Shaping a minibinder against CheD

The starting design was a 90-residue minibinder that sat with its beta sheet against a loop-rich surface of the target, the probable chemoreceptor glutamine deamidase CheD.

Target sequence: MMERQNIGIADMKLARGQGTLVTYALGSCIGICLWDPLLKIGALVHIMLPINMETNRTSPFKYADTGIRLTISKMEFMGAKRTRIIAKIAGGAKMFNVPANSNLGNIGQRNIESVHQVLRQEGIRLLKEDVGGSAARTLFFDVATGEGTVKIYGNVERKL

Starting binder: EKVELHLIAEFEDVDKDDIEEIMEDGVEVAKEYGAKSINILTKDGAYSKDFEEDDVKEIEPKELKAIMKEVFKKLAKKYKATKVIIVAKQ

Modelled complex:
């Protein structure tokens, strides 16, 4: 029985029944937990970019749209039902500032908006979120309970 | 304390026909600085290219401002960009 699995940037992992999925260093990136509470099927995907404009789609989990959609498909293949799946998300911070005249380009905010849009389009309820701000986050997701935990610098914890 | 560089350039008013050329120039810039990725954001979405771990350099945080200015010069001026965003993370 796996205790903890790490999800890197532009990657996704699934677990069933038990286990903790974790992703580190959520600056402007978004960690997305998807969970079927009846079957205890959980996924954590770490997206970096909003909407995928590439034609070959070789890195689906890097983007909000292809990352979420492919994850849902993989959960459904395991028996999950879309109508039961809930989401919890964290990240989307504004990290390093760009040169002086371009503070409007907040990729963290664009990622948040794209994730919201895609979840809505896919009919997935977004139950909790911990997004924005300027602090990097680590996101833990317990597949058995559906509980999320966000840790930030200085040992501050928040429940999702 | 070193960081992995991800270059992200956002263009509000870029011609779709220019994206391929912008990415080619972006790849060249990214390789010069050992970035892990080059990412082009438009109003419609994003394009990205990753580089192999062997080609990636770890960057001292104090170098980031200079790199950001140079990347801005190389990409933003040529393509009439209204905004360029350069992000380093690890």

Every structure and binding verdict here came from computation, not experiment.

In the binder's third strand, Ala46 formed backbone hydrogen bonds with target Ile51 and Met53, and Asp50 made a salt bridge to target Lys62. Binder Ile8 and Leu41 lay against target Ile107, while binder Glu10 paired with target Arg110. Each round applied one or more swaps to the best design so far, called the parent.

In round 1, following M68N, the complex showed essentially unchanged predicted binding. In the binder's second helix, the smaller, polar asparagine rested on target Val98 just as methionine had. The parent was kept.

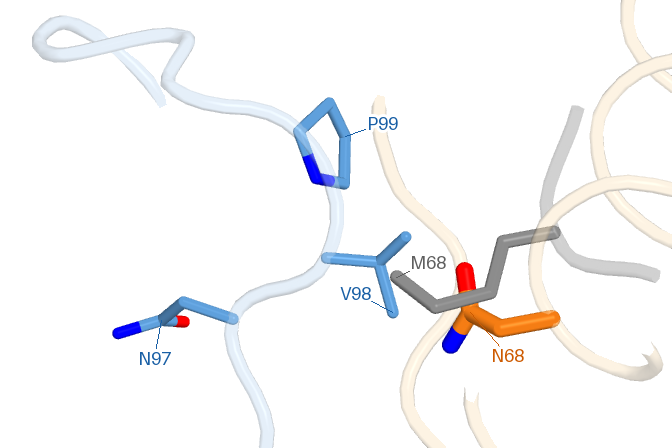
M68N near target Asn97, Val98 and Pro99, with the old side chain gray, the new one orange and target residues blue. Here and below, any dashes link polar atoms that lie close in one sampled model; a bond that most other predictions lack is treated as absent in the text.

In round 2, Y47R+S48N was predicted to leave the binder holding the target far less tightly. On the parent's third strand, Tyr47 covered target Met53, and Ser48 hydrogen-bonded to target Glu54, Lys62 and Tyr63. The variant could not be placed reliably, so its contacts were unknown.

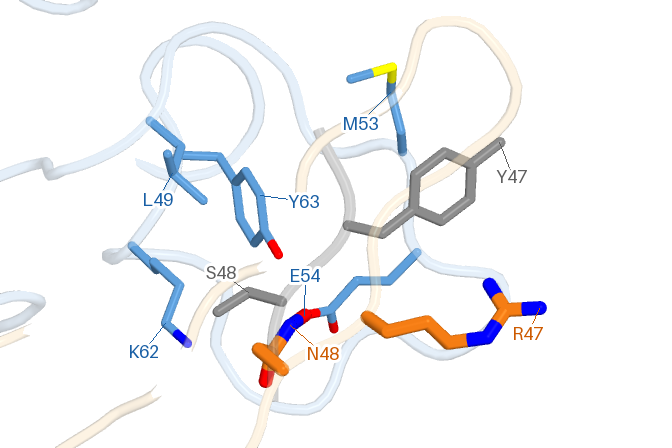
Y47R+S48N with target Met53, Glu54, Lys62 and Tyr63.

Round 3 built K83A+I85D from the parent. It was by far the stronger predicted binder and became the new parent. Both old fourth-strand residues had only grazed the target. Now the binder shifted, its Ala83 settling against target Gly105 and Ile107 and its Asp85 hydrogen-bonding to target Ser28. Binder Met68 also reached target Phe96. A small side chain and a hydrogen-bond acceptor may have allowed a closer fit, though neither swap was tested alone.

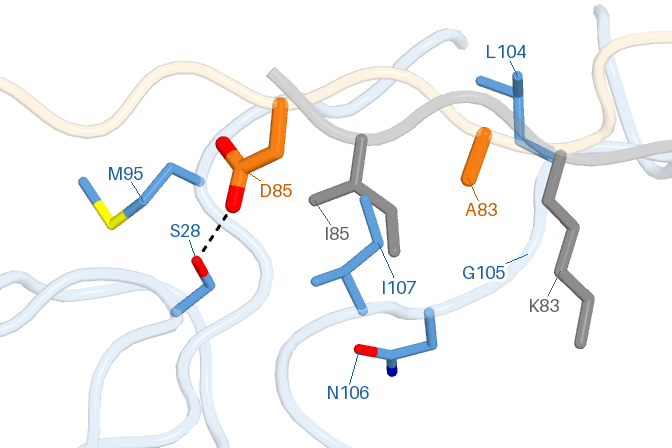
K83A+I85D near target Ser28, Gly105 and Ile107, with the old binder laid onto the new pose.

The E4A+A46K variant of round 4 was a far weaker predicted binder than the parent and had no dependable pose. First-strand Glu4 had merely brushed target Ile9, whereas binder Ala46 had nestled against target Leu49 and Tyr63. Lysine plausibly crowded the backbone pairing there, although E4A may have contributed.

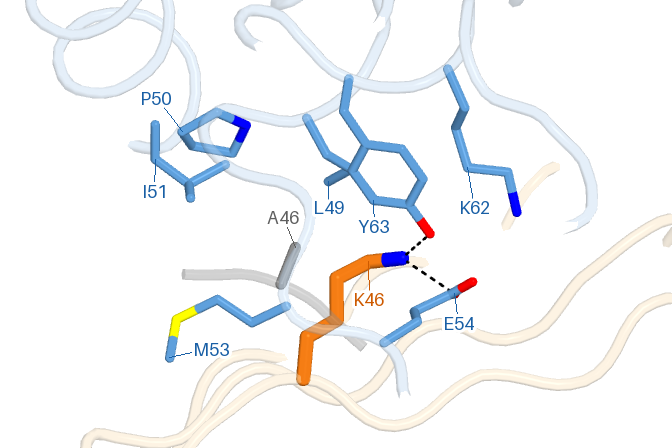
A46K among target Leu49, Ile51, Met53 and Tyr63.

In round 5, following a second try of M68N, the complex showed improved predicted binding, and the swap was carried forward. Asparagine kept methionine's contact with target Phe96, and binder Asp85 and Ile86 now met that ring too, although binder Thr82 lost a backbone hydrogen bond to target Gly105. The shorter side chain perhaps let the ring approach the fourth strand. In round 1 this position had faced target Val98 instead, which may explain why the same swap had made no difference.

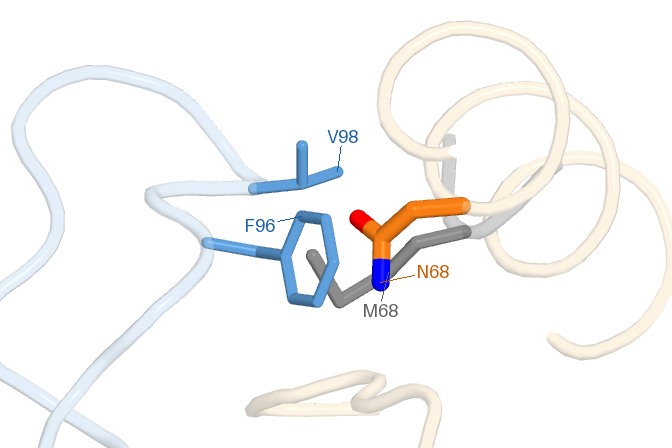
M68N beside target Phe96 and Val98.

In round 6, L41I+A46V was expected to leave the binder much more loosely bound. Second-strand Leu41 had touched target Pro50, Ile107 and Arg110, but isoleucine reached only target Leu49. Binder Val46 still met target Tyr63 but lost the backbone pairing. Both new side chains branch close to the backbone, which may have held the chains apart.

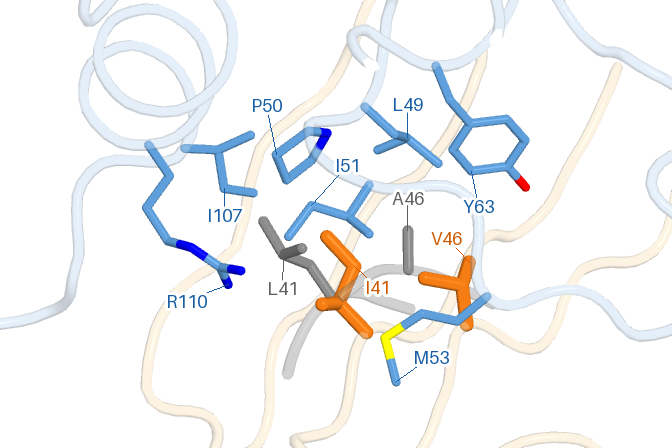
L41I+A46V with target Leu49, Pro50, Tyr63, Ile107 and Arg110.

Round 7 built F72S from the parent, and it was the weaker binder in the model. Phe72, on the binder's second helix, had leaned on target Val98 and Pro99, while serine made no lasting contact. This lone swap suggested that covering that nonpolar patch was worthwhile.

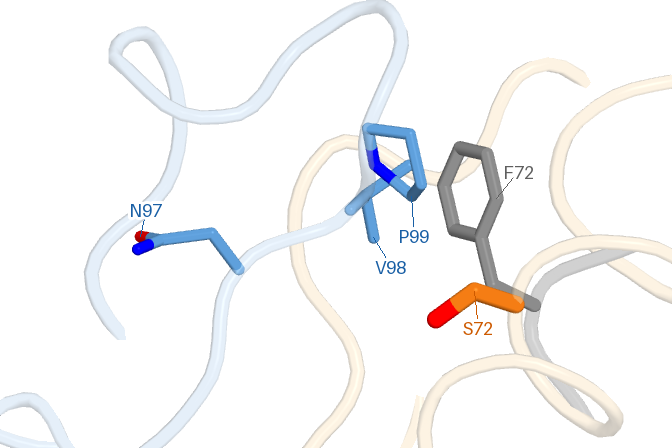
F72S near target Asn97, Val98 and Pro99.

The N39H+D44F variant of round 8 was computed to be a much weaker binder than the parent. Second-strand Asn39 had contacted target Leu49, and Asp44, in a binder loop, had contacted target Met53. Rings might seem to suit such nonpolar partners, but no trustworthy pose emerged to show why these did not.

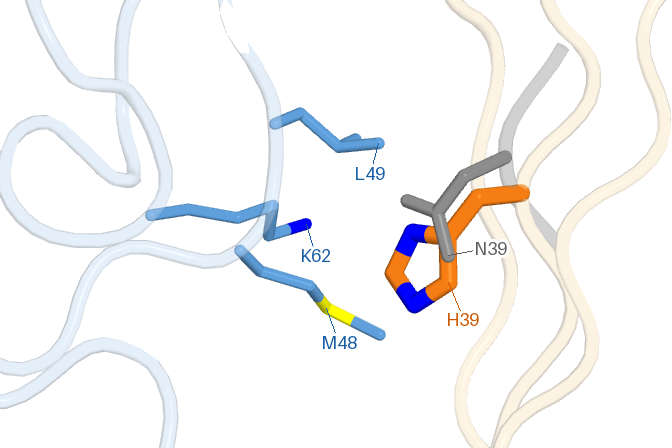
N39H with target Met48, Leu49 and Lys62.

In round 9, following L41F+L64R, the complex showed severely impaired predicted binding, and its geometry was uncertain. Binder Leu41 had sat against target Pro50, Ile107 and Arg110, and second-helix Leu64 against target Phe96. Extra bulk at the first site or charge at the second could have been responsible.

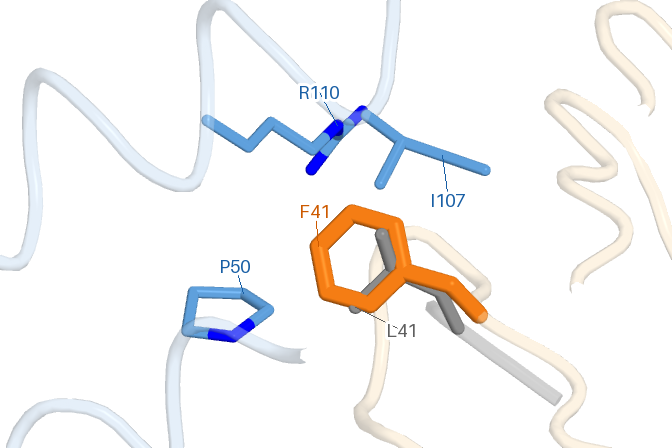
L41F beside target Pro50, Ile107 and Arg110.

In round 10, L41E+D44W was predicted to leave the binder gripping far less tightly, again without a reliable pose. Glutamate could in principle have paired with target Arg110, but it also put charge beside nonpolar target Pro50 and Ile107. Tryptophan, like phenylalanine earlier, may have been too large for the binder loop by target Met53.

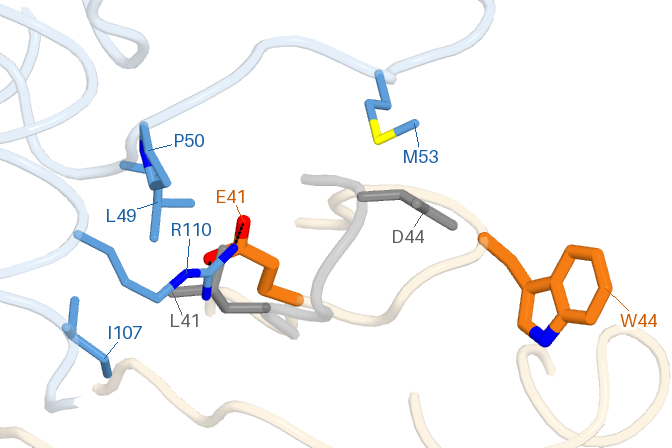
L41E+D44W with target Pro50, Met53, Ile107 and Arg110.

Round 11 built K65Q+D85N from the parent, and it was the weaker predicted binder. Second-helix Lys65 had lain against target Phe96, whereas glutamine only skimmed target Val98. Binder Asn85 gave up target Ser28 and Phe96 for target Ile107, and binder Glu10 lost its salt bridge. Modest chemical changes thus seemed to disturb contacts beyond their own positions.

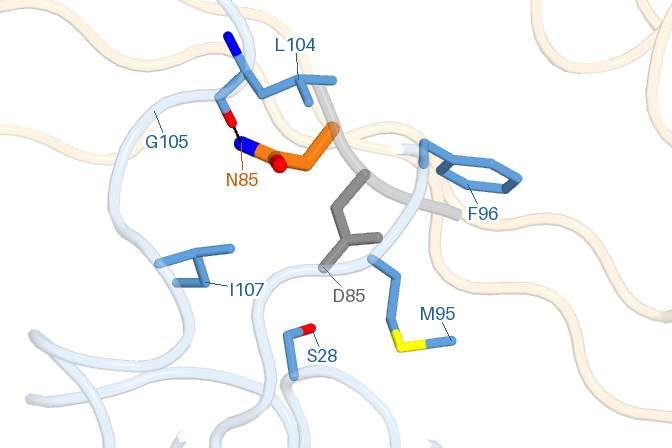
D85N near target Ser28, Phe96 and Ile107.

The Y47W+K89E variant of round 12 was a far stronger predicted binder than the parent and replaced it. The contacts did not explain the gain: binder Trp47 met target Met53 and Glu54 as tyrosine had, and fourth-strand Glu89 met target Ile9 as lysine had. Binder Asp85 even lost touch with target Phe96. The broader ring, the reversed charge or both may have helped.

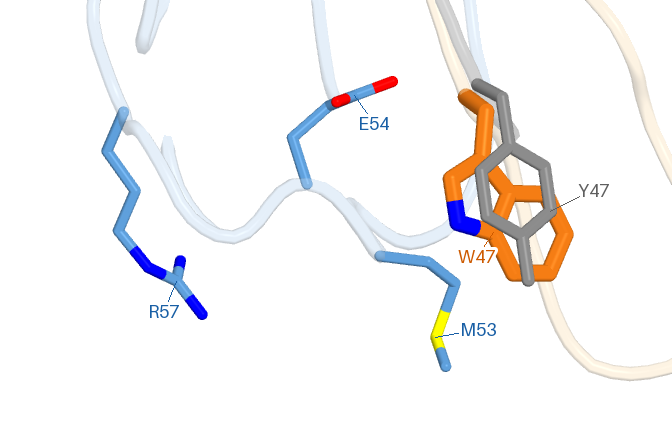
Y47W beside target Met53, Glu54 and Arg57.

In round 13, following A46L+E89Y, the complex showed greatly impaired binding in the model. Binder Tyr89 added hydrogen bonds to target Asn6 and the backbone of target Ile7. Binder Leu46 still touched target Leu49 and Tyr63, but the backbone pairing vanished, and binder Trp47 left target Met53. The added contacts apparently could not repay those losses.

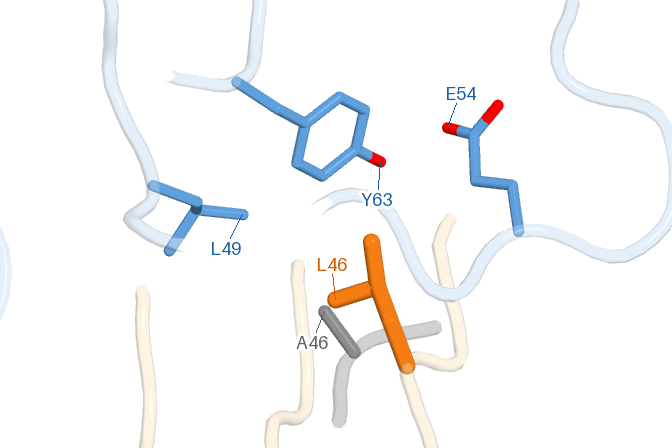
A46L near target Leu49, Glu54 and Tyr63, with the old binder laid onto the new pose.

In round 14, E12Q was expected to leave the binder attached about as tightly as before. Glutamate and glutamine alike scarcely reached target Leu104 from this binder loop, suggesting a peripheral position. The parent stayed.

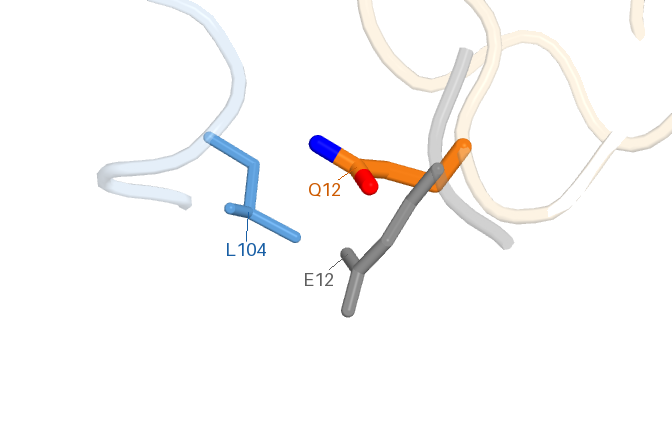
E12Q near target Leu104.

Round 15 built D85H+V87L from the parent, and it was much the weaker binder by prediction. On the fourth strand, histidine traded the hydrogen bond to target Ser28 for contact with target Asn97 and Ile107. Binder Val87 had fitted among target Ile9, Cys29 and Met48, but leucine retained only the methionine. Either replacement may have been too big.

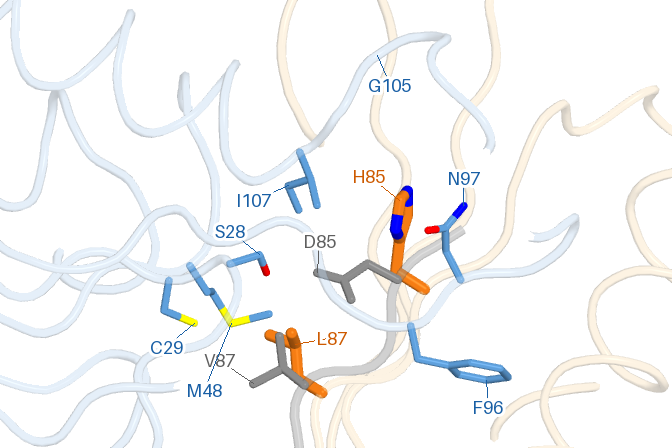
D85H+V87L with target Ser28, Cys29, Met48, Asn97 and Ile107.

The E12R+D50E variant of round 16 was about level with the parent in predicted binding and was not adopted. Binder Arg12 hardly met target Leu104, and binder Glu50 preserved the salt bridge to target Lys62, which seemed to accept either acid.

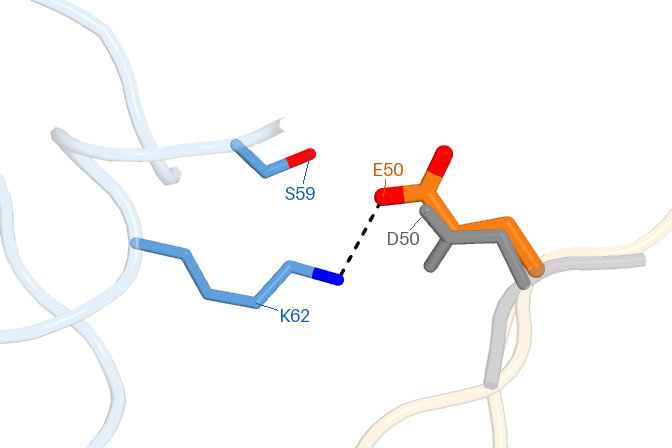
D50E beside target Ser59 and Lys62.

The best design overall came from round 12. It carried Y47W+M68N+K83A+I85D+K89E and was predicted to bind far better than the start, with a confidently modelled interface.

Final binder: EKVELHLIAEFEDVDKDDIEEIMEDGVEVAKEYGAKSINILTKDGAWSKDFEEDDVKEIEPKELKAINKEVFKKLAKKYKATAVDIVAEQ

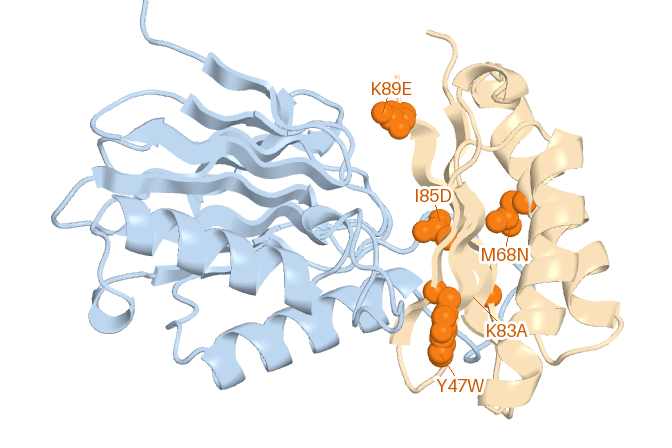
The final complex, with the target pale blue, the binder pale orange and side chains that differ from the start as orange spheres.

Against CheD, the predictions favored a binder whose third strand paired with the backbone of target Ile51 and Met53, with a small alanine at binder position 46. Nearby they favored leucine at 41 against target Pro50 and Ile107, serine at 48, and an acid at 50 for target Lys62. Binder Trp47 and Glu89 were favored as a pair, and binder Glu10 supplied a salt bridge to target Arg110.

On the binder's fourth strand, the preferred side chains were compact: Ala83 against target Gly105 and Ile107, Asp85 bonded to target Ser28, and Val87 among nonpolar neighbors. The binder's second helix did best with Leu64, Lys65 and Asn68 around target Phe96, and an aromatic Phe72 over target Val98 and Pro99.

The predictions disfavored enlarging binder positions 44, 46 or 87, replacing Leu41 or Asp85, and shrinking Phe72 to serine. Only the last was tested alone, so the other cautions rested on paired swaps.